Editing a minibinder against the recombination enhancement function protein

Target sequence: MKRTPLKRGKPLRAKTRMKQRSDKRKAYRASDEGKAATAYLQAVKRLPCAVCSAPPPSDAHHVICDRFGTRKSSDWDAIPLCKKHHQDGPEAIHNGKASWVALHGPDWEYIDQTQLQILGEVRDV

Starting binder: GEESENERMIKIAIRIADRLAERMEKMKENGEEDDEEVEKLKQKMARIYAILENLMERMKEEESQ

The predicted pose of the binder on its target:
């Protein structure tokens, strides 16, 4: 009788965002979504540095370069950087973003390859 | 282990795809449809779906041993 074969344009998440708090952040980390994000960050740390291929472990760097205006970085936007390129010394992005970007491009350019590398790790099994 | 590596990777892939879908929906709502950005998102979605097919195939192989 009823016929609704349309399952293509699934519902979006245009939900109103609540103001974030410290308590909400703690609940997020304990949730299933937060646990999956934590597992993703651990997988990022197992990759070589996106910039120089230094062997793991890497830091999971949450990107800080603007992409289309102000946007808060999420765990899913993390990329692998060795300490030299992440936070230690004159080549680190946190110690000289403009010069880092001049050499390597904006850090958000590495998000896609990081995600696909992590998902492709199972390929080599 | 309660959760296999393939199960964990499938969950990660689904969440990344969900974020891409949200991003495409927001671009549509805001009228910020940049053809180049939309095409990049579509290409990434296609790659993620191909990865999901591989992961599901690997799960079937693990189950049959």
């Amino acid at each position: 009788m009823k016929r609704t074969p349309l399952k293509r344009g699934k519902p979006l998440r245009a939900k109103t965002r609540m103001k974030q708090r410290s308590d909400k952040r703690k609940a997020y980390r304990a949730s299933d979504e937060g646990k999956a994000a934590t597992a993703y960050l651990q997988a990022v740390k197992r990759l070589p540095c996106a910039v120089c291929s230094a062997p793991p472990p890497s830091d999971a760097h949450h990107v800080i370069c603007d992409r289309f205006g102000t946007r808060k970085s999420s765990d899913w936007d993390a990329i692998p950087l060795c300490k030299k390129h992440h936070q230690d010394g004159p080549e680190a992005i946190h110690n000289g973003k403009a010069s880092w970007v001049a050499l390597h491009g904006p850090d958000w350019e590495y998000i896609d390859q990081t995600q696909l590398q992590i998902l492709g790790e199972v390929r080599d099994v | 282990g309660e959760e296999s590596e393939n199960e964990r990777m499938i969950k990660i892939a689904i969440r990344i795809a969900d974020r891409l879908a949200e991003r495409m929906e927001k671009m549509k709502e805001n009228g910020e449809e940049d053809d180049e950005e939309v095409e990049k998102l579509k290409q990434k979605m296609a790659r993620i779906y191909a990865i999901l097919e591989n992961l599901m195939e690997r799960m079937k192989e693990e189950e049959s041993q």

All structures and binding effects here were computed rather than measured, so any of them may be mistaken.

1. R23Y made no real difference to predicted binding. In the starting design, R23 on binder helix 1 sat close to the target's R67, a pairing of like charges. Tyrosine removed that pairing and rested against target F68 and R71. The pose also shifted, and contact with target L119 passed from binder I12 to I16. Those changes brought no net benefit, so the starting design remained the parent, the best design so far and the base for the next edit.

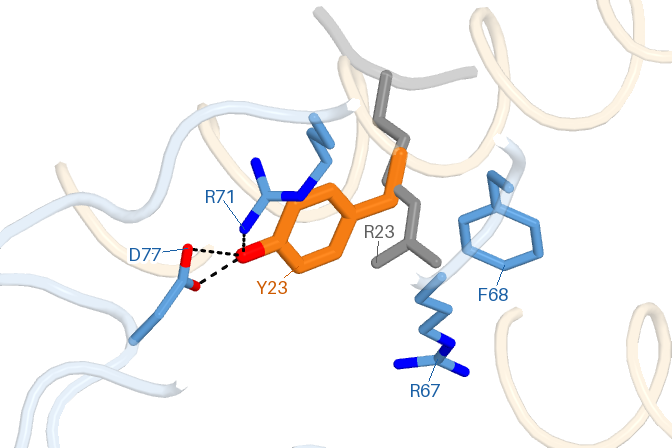
R23Y beside target R67, F68, R71 and D77, with the old side chain in gray, the new one in orange and target residues in blue. Each close-up shows one of several predicted models, with close polar atoms joined by dashes; a bond that most other predictions lack is treated as absent in the text.

2. K40R gave a better predicted binder and was carried forward. Position 40 lies on binder helix 2, where neither lysine nor arginine made a steady contact with the target in this comparison. Arginine keeps the positive charge and spreads it over a broader group, but the contacts did not explain the gain.

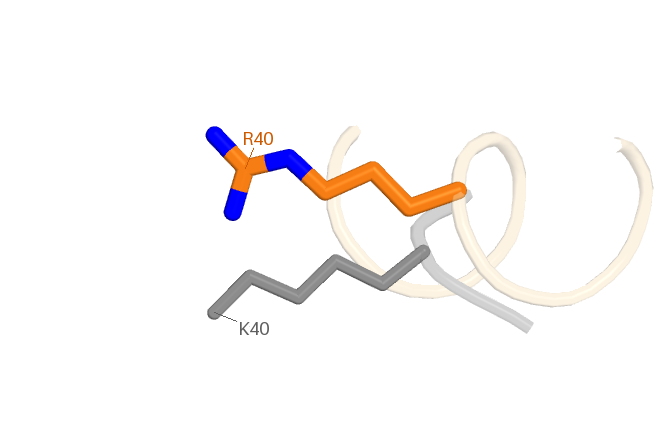
K40R, with no target residue near enough to be drawn.

3. R8E was predicted to be neutral. Both side chains at this helix 1 position leaned on target A39, which has no charge to favor one over the other. Elsewhere, binder R47 gave up a salt bridge to target E121 and settled against L116. Since reversing the charge did so little, position 8 looked permissive. The parent kept R8.

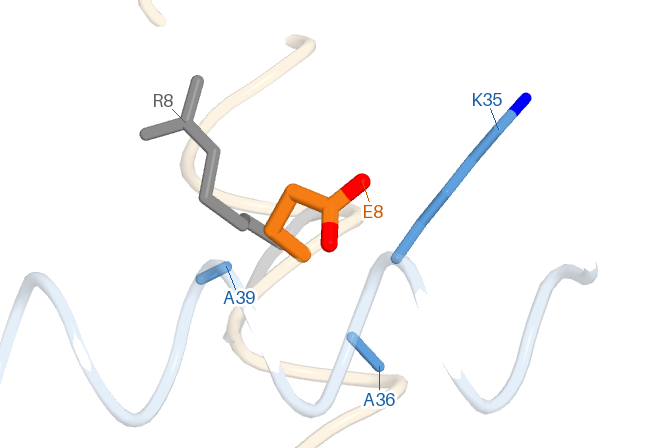
R8E near target K35, A36 and A39.

4. With M9R+R15Y, predicted affinity increased, and this design became the parent. Both edits were on helix 1. M9 had lain against target I118, whereas R9 lay against L119, as the hydrocarbon stretch of an arginine can. Y15 kept the old arginine's packing on target E33 and W76, added A36, and hydrogen bonded to the backbone of target E33. An aromatic ring plausibly suits the surface formed by that alanine and tryptophan, but the edits arrived together and neither could be credited alone.

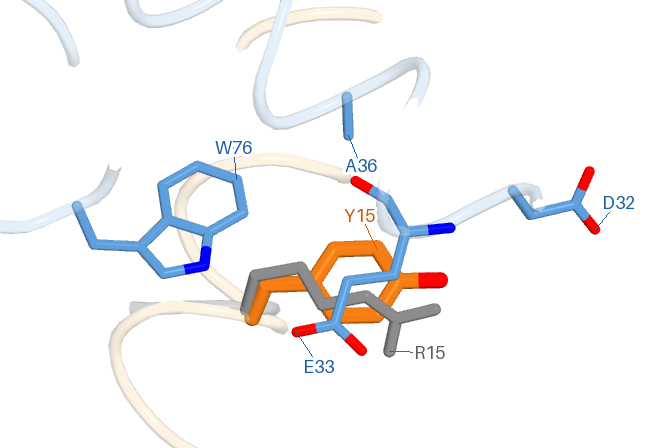
R15Y with target D32, E33, A36 and W76.

5. K11L+R23K left the binder about as likely to bind as before, by the model. On helix 1, L11 only grazed target A36, as K11 had, so the added hydrophobic surface found little to cover. K23 preserved the positive charge next to target R67. The pose moved and binder Y15 picked up target D32, but neither edit was retained.

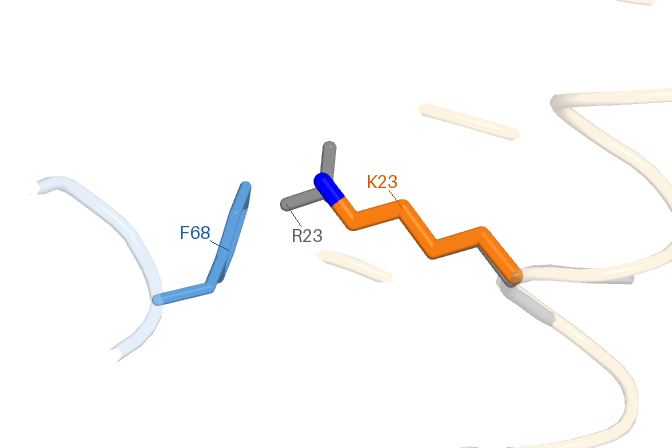
R23K near target F68, with the old binder laid onto the new pose.

6. R40F was predicted to be deleterious and was dropped. In the current parent, binder R40 formed a salt bridge with target D112, although it also lay near the positive R67. Phenylalanine could only pack against D112, a poor chemical match for a carboxylate. The binder also lost the hydrogen bond from Y15 to the target E33 backbone and the salt bridge from R47 to target E121. The decline may have reflected the ring beside the acid, the losses elsewhere, or both.

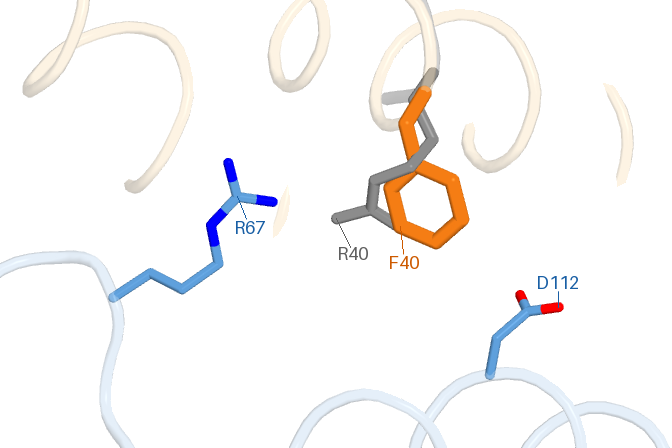
R40F next to target R67 and D112.

7. I12F made the binder more likely to bind, by the model, and joined the parent. From helix 1, I12 had touched target Y40, W76 and L119. Phenylalanine kept Y40 and W76 and reached A39 and I118 in place of L119. The larger, flat side chain probably filled this aromatic and aliphatic patch more completely. Meanwhile, the salt bridge to target D77 passed from binder R19 to R23. As a lone edit, this was direct evidence that the predictions favored a ring at position 12.

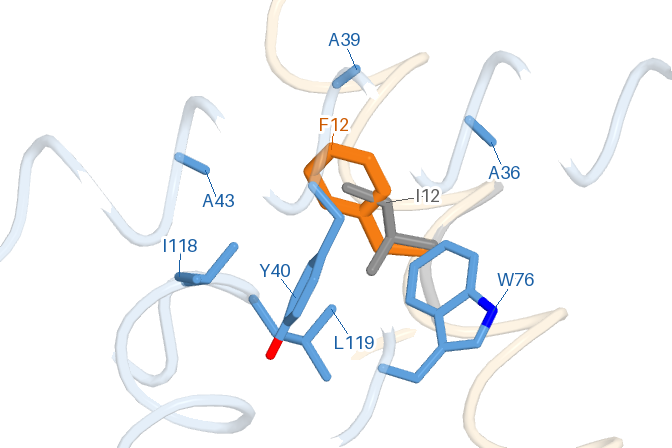
I12F among target A36, A39, Y40, A43, W76, I118 and L119.

8. R8N+F12Y had no appreciable effect on predicted affinity. N8 just brushed target A39, like R8 in the parent. Y12 held the same packing partners as phenylalanine and added a hydrogen bond to the A39 backbone, while the salt bridge to target D77 returned from binder R23 to R19. The site apparently had room for a hydroxyl, though the new bond may only have repaid the cost of taking that group out of water. The parent stayed as it was.

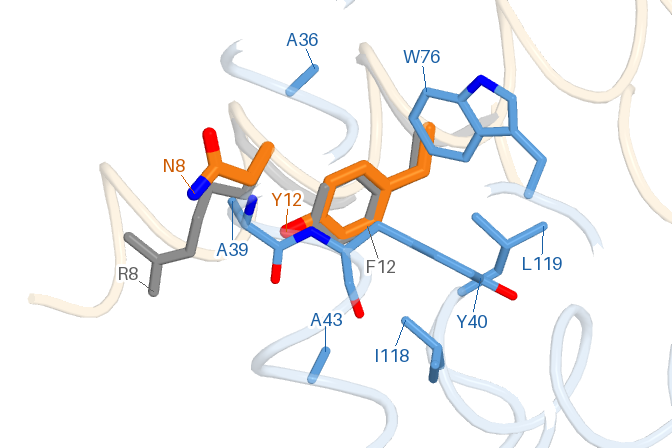
F12Y and R8N, shown with target A36, A39, Y40, A43, W76, I118 and L119.

9. R23H+E33L produced a much poorer predicted binder and was discarded. R23 had formed a salt bridge with target D77, whereas H23 packed on W76 in a shifted pose. The binder's own position 33, in a loop, had no steady target contact as either glutamate or leucine. Binder I16 and R19 now met target A36, and L20 met W76, but R9 lost its hold on target I118 and L119, and F12 lost target Y40. Displacement from that hydrophobic patch was a plausible cause. Tyrosine and lysine had been tolerated at 23, and this design could not show which of its edits was responsible.

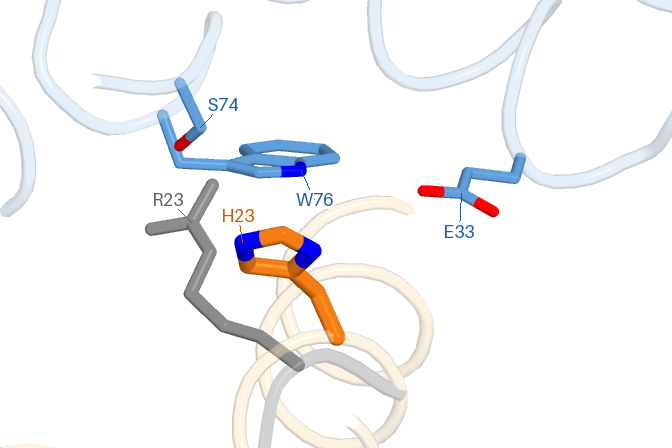
R23H with target E33, S74 and W76, the old binder being laid onto the new pose.

10. After A13L, predicted affinity decreased sharply, and the parent kept its alanine. A13, on helix 1, had sat directly against target L119. With leucine, no reliable pose emerged, so there were no new contacts to interpret. A reasonable inference was that the helix approaches the target so closely here that a methyl group fits and a branched side chain does not, however well two leucines might pair elsewhere.

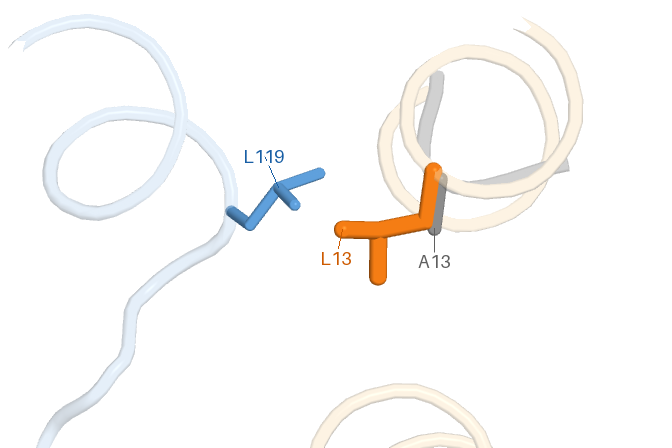
A13L beside target L119, with the variant laid onto the parent's pose.

11. R9S+R40A was less likely to bind than the parent, by the model, and was not kept. R9 had hydrogen bonded to the backbone of target I118 and packed on L119, both of which the short serine hardly reached. A40 had no steady target contact, giving up the salt bridge with D112, and binder R47 lost its bridge to target E121. Both edits shortened a side chain that had been touching the target, so the cost could not be divided between them.

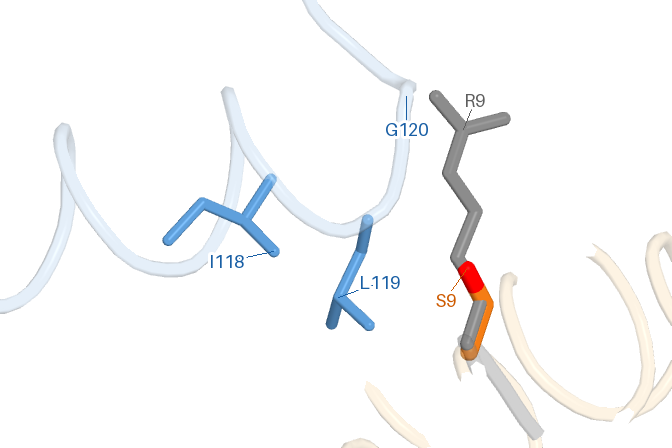
R9S near target I118, L119 and G120.

12. L55F lowered predicted affinity, so L55 stayed. This helix 2 residue lay at the fringe of the interface, and phenylalanine skimmed target L119 just as leucine had. Other contacts disappeared: binder R9 with target L119, R23 with D77, and I51 with E121. The ring seemed to disturb the surrounding fit without earning a substantial contact of its own.

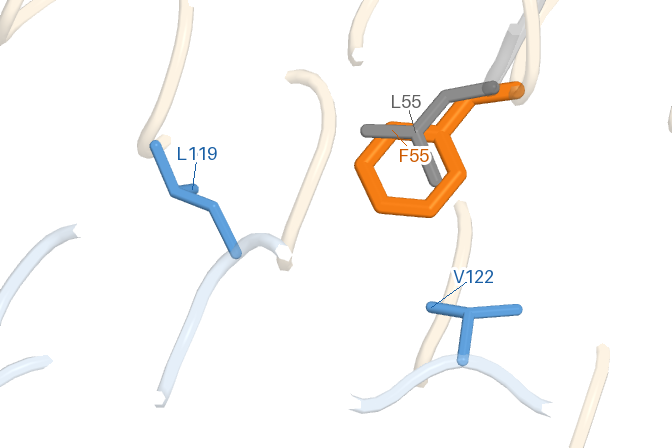
L55F near target L119 and V122.

13. R40P came out level with the parent in predicted binding and was not adopted. Proline made no steady target contact, so both the salt bridge to D112 and the proximity to R67 vanished. Binder E37 lost its salt bridge to target R67, and R23 traded target D77 for packing on F68. The contacts did not explain why this was tolerated, especially as proline often disrupts helices. It did argue against treating the bridge from R40 as essential, or as the whole explanation for the R40F result.

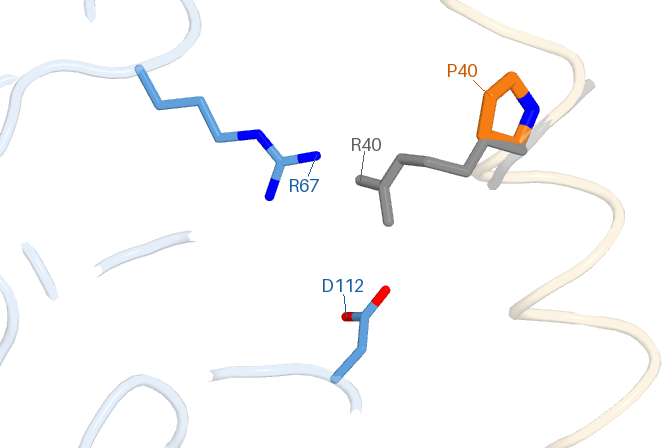
R40P with target R67 and D112.

14. For R9Y, the predicted effect was neutral, and R9 was retained. Tyrosine gave up the hydrogen bond to the target I118 backbone and the packing on L119, lying against V122 instead. Binder L55 also reached V122, I16 gained target Y40, and R19 regained its salt bridge to D77, while R47 and I51 both lost target E121. The new packing may have offset the losses, suggesting that a large side chain at position 9 had more than one way to engage this end of the target.

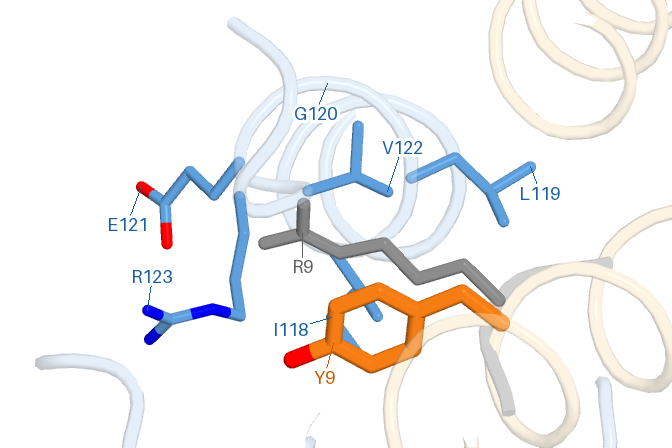
R9Y alongside target I118, L119, G120, E121, V122 and R123.

15. R19H+M24L was predicted to be beneficial and became the parent. On helix 1, R19 had hydrogen bonded to target S74. Histidine kept that bond, added one to D77, and packed against W76 and D77. Its compact ring offers both polar nitrogens and a flat face, which fits a site where a serine and an aspartate flank a tryptophan. The gain came despite the loss of contacts between binder A13 and target L119, R23 and D77, and R47 and E121. Position 24 had no steady target contact before or after, making H19 the likelier contributor, though an effect of L24 on the binder's own fold could not be excluded.

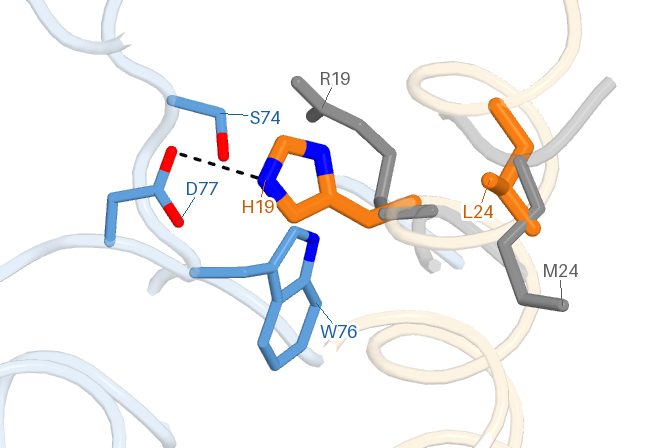
R19H and M24L, shown with target S74, W76 and D77.

16. Y15F was neither a better nor a poorer predicted binder, and the parent kept Y15. In this parent, the tyrosine packed on target E33, A36 and W76 without its earlier backbone hydrogen bond. Phenylalanine preserved that packing and also touched target D32. The hydroxyl therefore appeared dispensable, with the ring supplying the useful contact.

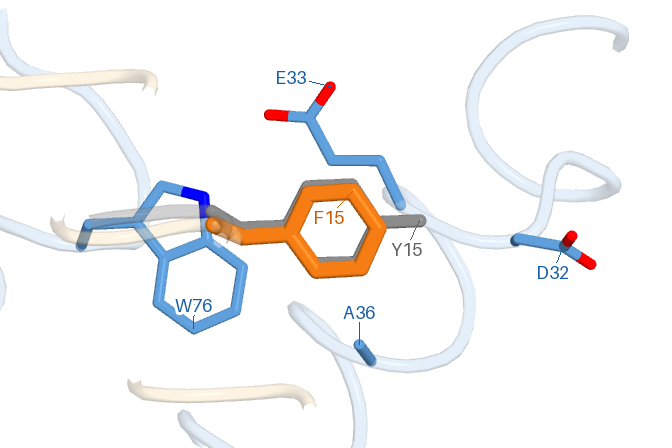
Y15F with target D32, E33, A36 and W76.

The best design overall was design 15, a far better predicted binder than the start, with a confidently modelled interface. It carried M9R+I12F+R15Y+R19H+M24L+K40R.

Final binder: GEESENERRIKFAIYIADHLAERLEKMKENGEEDDEEVERLKQKMARIYAILENLMERMKEEESQ

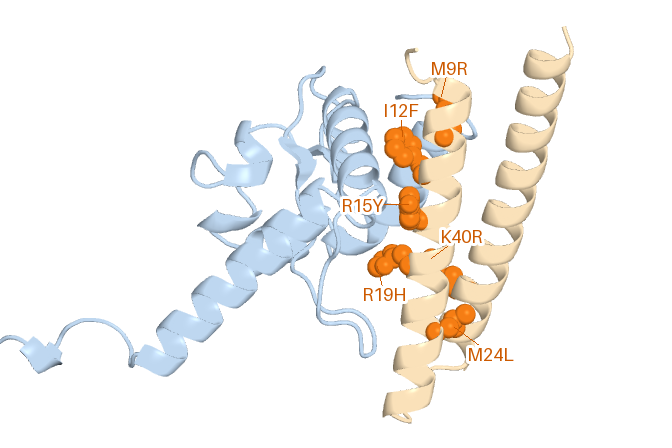
The whole final complex, with the target in pale blue, the binder in pale orange and the side chains that differ from the start as orange spheres.

Against this target, the predictions favor a helix 1 face that covers W76 and the neighboring hydrophobic surface. That means an aromatic ring at binder position 12 against target A39, Y40, W76 and I118, and another at 15 against E33, A36 and W76, with phenylalanine and tyrosine performing similarly at each. Binder I16, never varied, packed on target W76 and Q115. Histidine at 19, tested only alongside L24, matched target S74, W76 and D77. At position 9, a large side chain such as arginine or tyrosine could reach the target stretch from I118 to V122.

Helix 2 supplied the rest of the modelled interface: binder E37 paired with target R67, R40 and K44 with D112, R47 packed on L116, and I51 on L119 and E121. Of these, only position 40 was varied, and arginine was favored over lysine and phenylalanine, though proline matched it. Positions 8 and 11 appeared permissive, and replacing R23 with tyrosine to remove its like-charge pairing brought no predicted gain. The predictions argue most strongly against enlarging A13 to leucine and against the pair R23H+E33L, and also disfavor phenylalanine at 40 or 55 and shortening R9 and R40 together.